Student: The target is a PD-(D/E)XK nuclease family transposase, or possibly one domain of it: MINSLQIKLHKGQLDELKDEPASLLSFLNVIFKPLSANYEQLKHALEREFRPEGSPEVTRLNFDRIKFDENTGQGSFRIVLDIDYAFGCEDLVTHKKNQTSEWTFIVDYKLLIINLYSSPFIDSRSTAEEF

The starting nanobody is: EVQLVESGGGLVQPGGSLTLSCAASGSTGLVLSMAWYRQAPGKKRELVAGITDQGRIEYMDSVKGRFTISRDNAKNSVYLQMNSLRAEDTAVYYCTAFVIRLRSIKAFEEWGQGTLVTVSS

Here is the predicted structure of the unmutated complex.
Amino acid sequence: MINSLQIKLHKGQLDELKDEPASLLSFLNVIFKPLSANYEQLKHALEREFRPEGSPEVTRLNFDRIKFDENTGQGSFRIVLDIDYAFGCEDLVTHKKNQTSEWTFIVDYKLLIINLYSSPFIDSRSTAEEF
Amino acid sequence: EVQLVESGGGLVQPGGSLTLSCAASGSTGLVLSMAWYRQAPGKKRELVAGITDQGRIEYMDSVKGRFTISRDNAKNSVYLQMNSLRAEDTAVYYCTAFVIRLRSIKAFEEWGQGTLVTVSS
């Protein structure tokens, strides 16, 4: 499944987007703050990425390996997550720990938007197909 | 390589209307957003309107309510309907596209050659 997110940024959030590890982690934790709409979009994208026939639920989510090039507005990060799967009428639950998902992002400074893509999406598709 | 072909500029009276068009052609990347900029003589280039592949739209304040941006994702084309034109809208209008190359997730901006819009009686 191809996963992409397009998230509107505030001017102040862009001012904190620097090529420094602590600033990058803070930026990601701010835009994906738990209980926010952005966080729920990310959770749903990850649950689609990890969906077998069961019902996946992300139970822990952290960012690491964060990189950003201030000159191009391009960066990447890894998500480390735990997932619980429920099957059927929920009598069977499977726990998977320390799963990973790699993401790339591109900032559009003019429209104040961050575009985020999971790596499996980019590696598996050609743009030759329209529609 | 992506090419932007602009059309629709010209001379129009105050209060008149014009539609600008821009099509992106050539080798395909994902066109994340398209936008119109304008530059009047002696002024800096400024964003007029922009639209993303998911339909998010931005306008500069002075054109809100008068200009409408739209996009055909299938054709990678963007349109700017300009109504109630004023003398201060006179400028060269540039189409831009923010494009991502899918293999490397490398983004770049492409710019058109510009089309002149003159608002004069």

All structures and binding effects here are computed predictions, not experimental measurements.

The first variant is S33I in CDR1, numbering sequentially along each chain. The binder's Ser33 hydrogen-bonds to the target's Asp108. What does isoleucine do?

Tutor: It is expected to hurt, so the starting design remains the running best. No reliable pose emerges, but isoleucine's side chain cannot donate a hydrogen bond, which probably leaves Asp108 short of a partner.

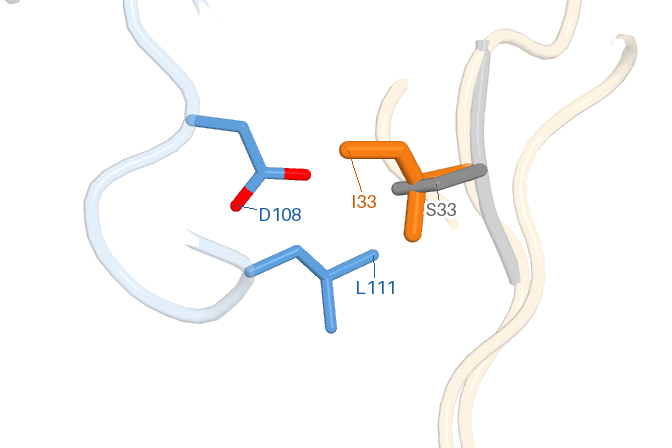
S33I is overlaid on the earlier pose, with the old side chain gray, the new one orange, and target residues Asp108 and Leu111 blue. Only one of the repeated predictions is pictured each time, with dashes for its possible hydrogen bonds; a bond that most other predictions lack is treated as absent in the text.

Student: In CDR3, Ile100 rests against the target's Ile106 and Tyr117. How does I100Q fare?

Tutor: This variant is predicted to bind more weakly. Its placement is uncertain, though a polar amide is plausibly a poor match for those largely hydrophobic neighbors.

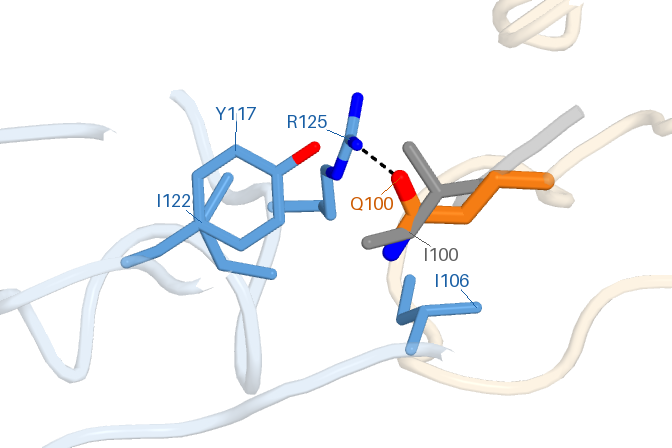
I100Q is shown with target residues Ile106, Tyr117, Ile122 and Arg125.

Student: What about R56I? Arg56, in CDR2, lies against the target's Lys8 and Ile113.

Tutor: R56I is expected to enhance affinity and becomes part of the running best. The pose shifts, and Ile56 contacts the target's Gln6 and Ile113. It may help to remove a positive charge beside Lys8 while giving Ile113 a nonpolar partner.

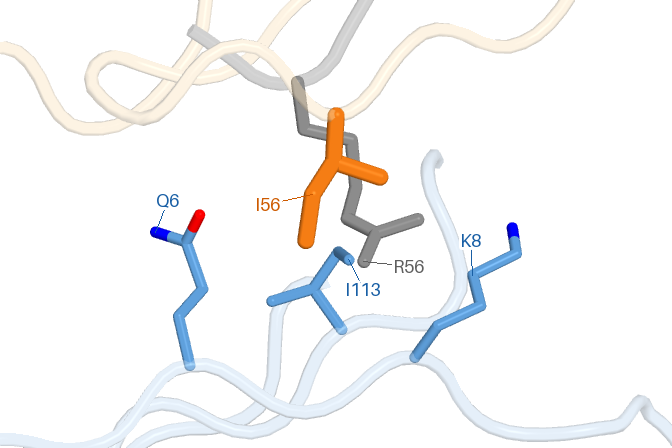
R56I is shown with target residues Gln6, Lys8 and Ile113.

Student: Gly50 in CDR2 only grazes the target's Leu111. What happens with G50E?

Tutor: It is computed to be strongly unfavorable, and glycine stays. There is no dependable pose to inspect, but glutamate may force both bulk and charge into a tight space beside a hydrophobic residue.

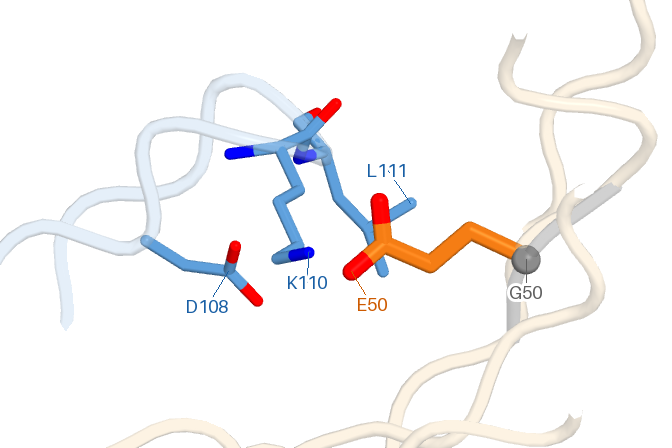
G50E is overlaid on the earlier pose, with target residues Asp108, Lys110 and Leu111.

Student: And K106H? The binder's Lys106, in CDR3, makes only glancing contact with the target's Gln74 and Ile106.

Tutor: Predicted binding is about the same, so the mutation is not carried forward. Histidine just brushes Gln74, suggesting that neither side chain contributes much.

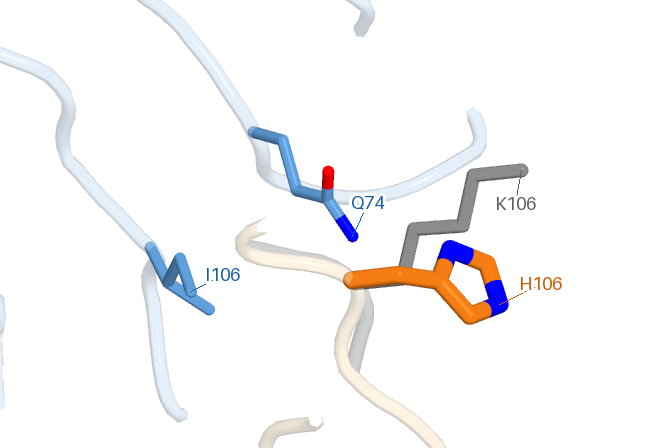
K106H appears with target residues Gln74 and Ile106.

Student: Arg103 in CDR3 touches the target's Ser126 and hydrogen-bonds to its backbone. What does R103K do?

Tutor: It is computed to be roughly neutral, and arginine stays. Lysine gives up Ser126 and only skims the target's Ile122, so the Ser126 contacts seem dispensable.

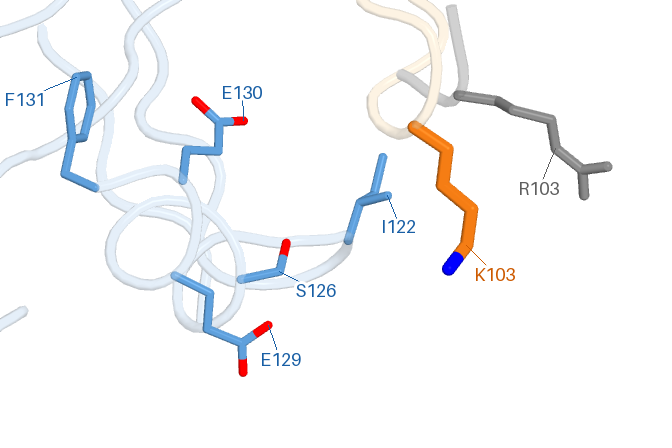
R103K appears with target residues Ile122, Ser126, Glu129, Glu130 and Phe131.

Student: In CDR1, Leu32 sits against the target's Asn115. How does L32N compare?

Tutor: The variant is predicted to bind more tightly and becomes the running best. Asn32 hydrogen-bonds to Asn115, so an amide probably suits this polar partner better than a hydrocarbon does. Elsewhere, the binder's Ile100 gains contact with Asn115, while its Phe98 loses contact with the target's Val107.

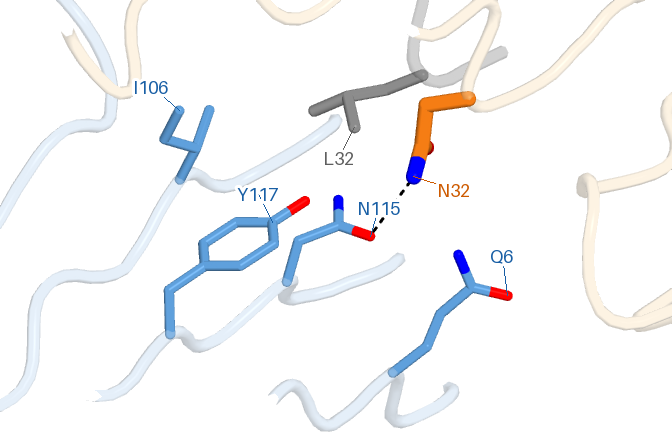
L32N is shown with target residues Gln6, Ile106, Asn115 and Tyr117.

Student: G50D puts aspartate at the CDR2 glycine that lightly touches the target's Leu111. What is the prediction?

Tutor: It is expected to reduce affinity sharply, and the binder cannot be placed with confidence. Shortening the acid is no remedy, perhaps because its charge would still be poorly solvated beside Leu111.

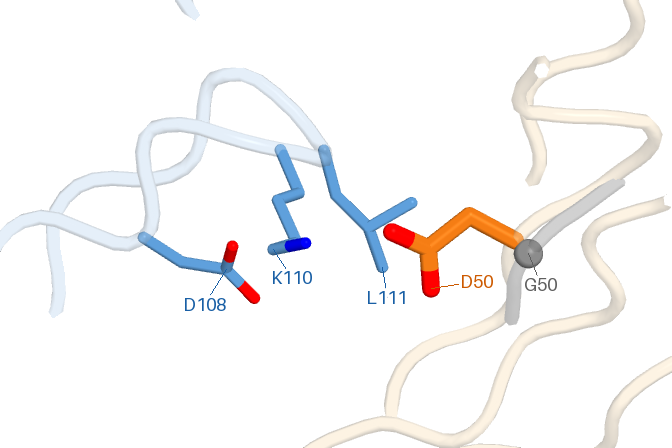
G50D is overlaid on the earlier pose, with target residues Asp108, Lys110 and Leu111.

Student: Phe98 in CDR3 lies against the target's Ile106 and Asp108. What comes of adding a hydroxyl with F98Y?

Tutor: That is expected to hurt a great deal. Tyr98 keeps the Asp108 contact but loses Ile106, and the binder's Ile100 parts from the target's Asn115. Accommodating the hydroxyl may pull the ring off its hydrophobic partner and disturb nearby packing.

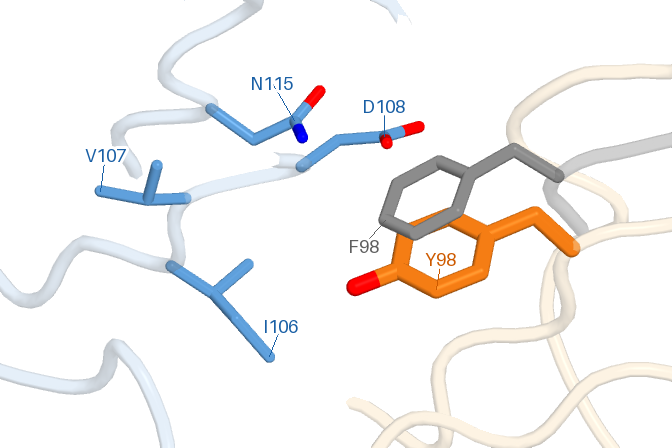
F98Y is drawn with target residues Ile106, Val107, Asp108 and Asn115.

Student: What about S33H, at the CDR1 serine that hydrogen-bonds to the target's Asp108?

Tutor: Affinity is expected to change little, so serine stays. His33 keeps that bond and adds contact with the target's Leu111. However, the binder's Tyr37 and Glu109 no longer pack against the target's Lys110, nor its Thr52 against the target's Ile113. The gain and losses may cancel.

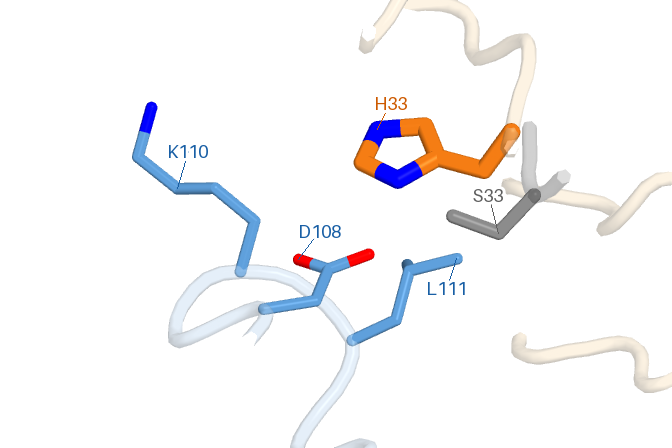
S33H is drawn with target residues Asp108, Lys110 and Leu111.

Student: F98R replaces the CDR3 ring that contacts the target's Ile106 and Asp108 with a positive side chain. How does that go?

Tutor: It is predicted to bind about as well, and the running best keeps phenylalanine. Arg98 lies against Asp108, forms a salt bridge with it, and hydrogen-bonds to the backbone of the target's Val107. These gains plausibly offset losing both the Ile106 contact and the bond from the binder's Ser33 to Asp108.

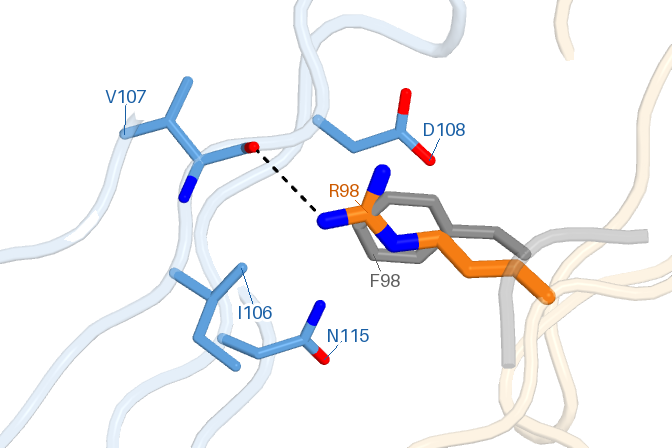
F98R appears with target residues Ile106, Val107, Asp108 and Asn115.

Student: Glu109 in CDR3 rests against the target's Lys110 and forms a salt bridge with it. What does E109I do?

Tutor: The mutation is computed to be unfavorable. Isoleucine still touches Lys110 but cannot pair with its charge, which suggests that the salt bridge matters beyond simple contact.

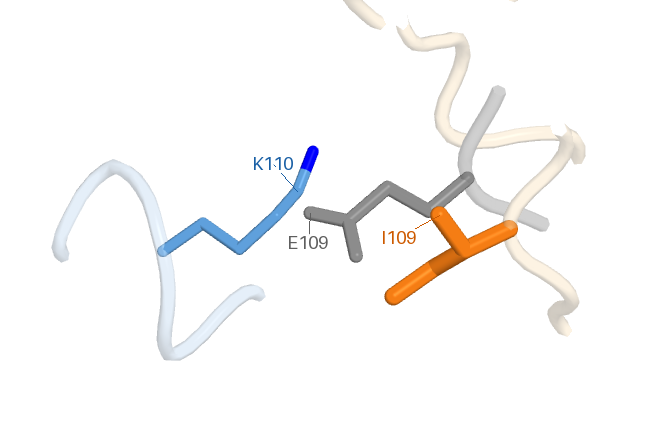
E109I appears with target residue Lys110.

Student: Asn32 in CDR1 hydrogen-bonds to the target's Asn115. What happens with N32Y?

Tutor: This variant is predicted to bind much more weakly, so asparagine stays. Without a trustworthy pose the reason is tentative, but the large ring may crowd the site and forfeit the amide pairing.

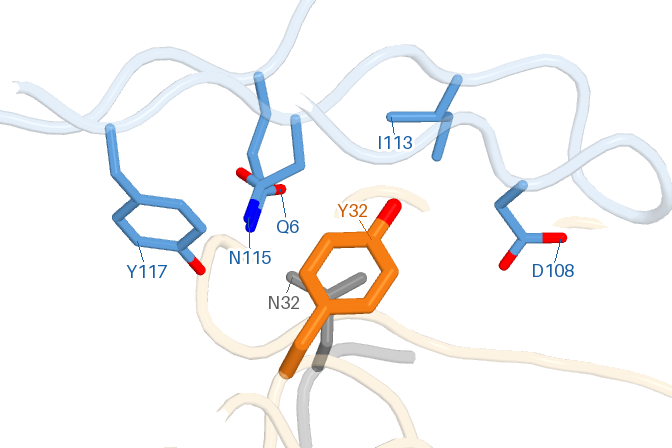
N32Y is shown with target residues Gln6, Asp108, Ile113, Asn115 and Tyr117.

Student: And G50M, where the CDR2 glycine scarcely reaches the target's Leu111?

Tutor: It is expected to reduce affinity, though less severely than the acids. Met50 nestles against the target's Leu111 and Ile113, but the binder's framework Tyr37 loses contact with the target's Lys110. Even nonpolar bulk seems to disturb the surrounding fit.

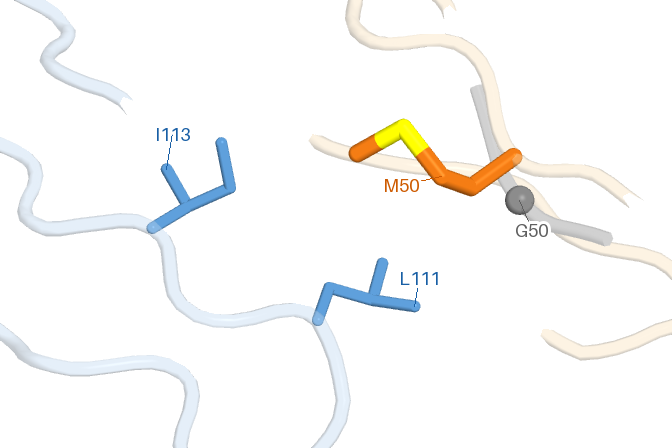
G50M is shown with target residues Leu111 and Ile113.

Student: F98W enlarges the CDR3 ring that meets the target's Ile106 and Asp108. How does it fare?

Tutor: Tryptophan is expected to hurt. It keeps both contacts and adds the target's Val107, but the binder's Ser33 loses its bond to Asp108. The binder's Tyr37 and Thr52 also separate from the target's Lys110 and Ile113, respectively. The larger ring probably makes room at its neighbors' expense.

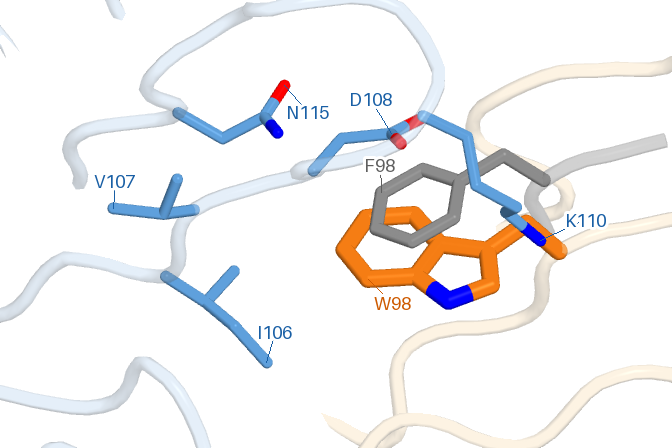
F98W is drawn with target residues Ile106, Val107, Asp108, Lys110 and Asn115.

Student: Ser104 in CDR3 has only faint contact with the target's Gln74. What about S104D?

Tutor: S104D is computed to be favorable and joins the running best. Asp104 makes a backbone hydrogen bond with Gln74. The loop may settle into a better position, but the contacts do not explain what the carboxylate itself contributes.

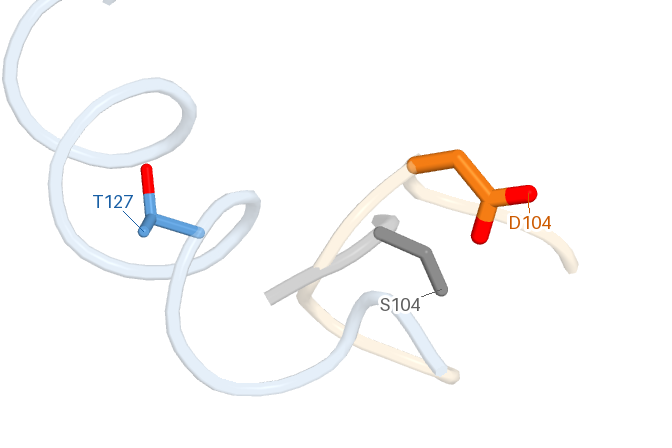
S104D is drawn with target residue Thr127.

Student: Ile105 in CDR3 touches the target's Thr104, Ile106, Tyr117 and Phe121, and makes a backbone hydrogen bond with its Gln74. What does I105N do?

Tutor: It is expected to reduce affinity greatly. Asn105 trades all of that for a hydrogen bond to Thr104. The binder's Ile100 and Leu102 also lose the target's Asn115 and Tyr117, respectively, and the binder's Asp104 loses its bond to Gln74. Isoleucine likely serves as a hydrophobic anchor for the loop.

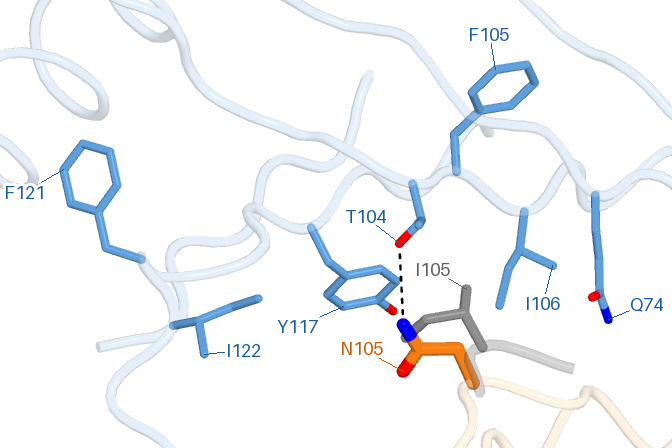
I105N appears with target residues Gln74, Thr104, Phe105, Ile106, Tyr117, Phe121 and Ile122.

Student: Which design ranks highest overall?

Tutor: The one carrying L32N, R56I and S104D. It is predicted to bind much more tightly than the start, with moderate confidence in the modelled interface. Its sequence is: EVQLVESGGGLVQPGGSLTLSCAASGSTGLVNSMAWYRQAPGKKRELVAGITDQGIIEYMDSVKGRFTISRDNAKNSVYLQMNSLRAEDTAVYYCTAFVIRLRDIKAFEEWGQGTLVTVSS

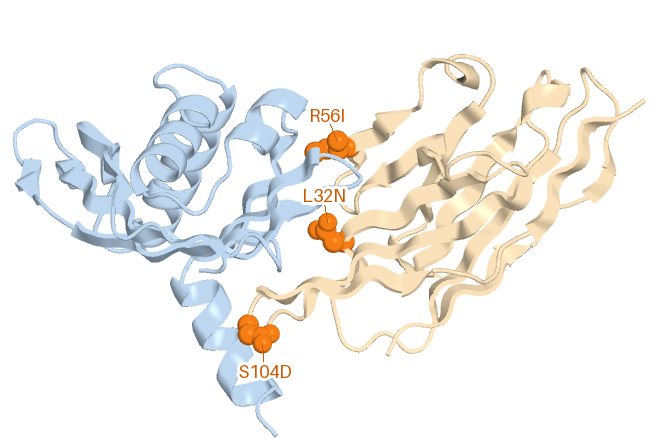
The whole final complex shows the target in pale blue, the binder in pale orange, and the side chains that differ from the start as orange spheres.

Student: What does this target want from a binder?

Tutor: The predictions favor a hydrophobic CDR3 face over the target's Ile106, Tyr117 and Phe121, built from the binder's Phe98, Ile100 and Ile105, with Leu102 and Ala107 alongside. Aspartate is preferred to serine at position 104 of that loop, and arginine is a comparable alternative at 98. In CDR2, they favor isoleucine over arginine at 56, beside the target's Ile113, and glycine at 50.

Around that packing, they favor matched polar partners: the binder's Asn32 for the target's Asn115, a hydrogen-bond donor at 33 for the target's Asp108, and the binder's Glu109 for the target's Lys110. The modelled interface also has the binder's Thr52 and Asp53 bonding to the target's Gln6, and its Glu58 pairing with the target's Lys8, though no variant tests those binder positions.

On the binder, the predictions argue against polar amides at 100 and 105, isoleucine at 33 or 109, tyrosine at 32, tyrosine or tryptophan at 98, and added bulk at 50, especially with a negative charge.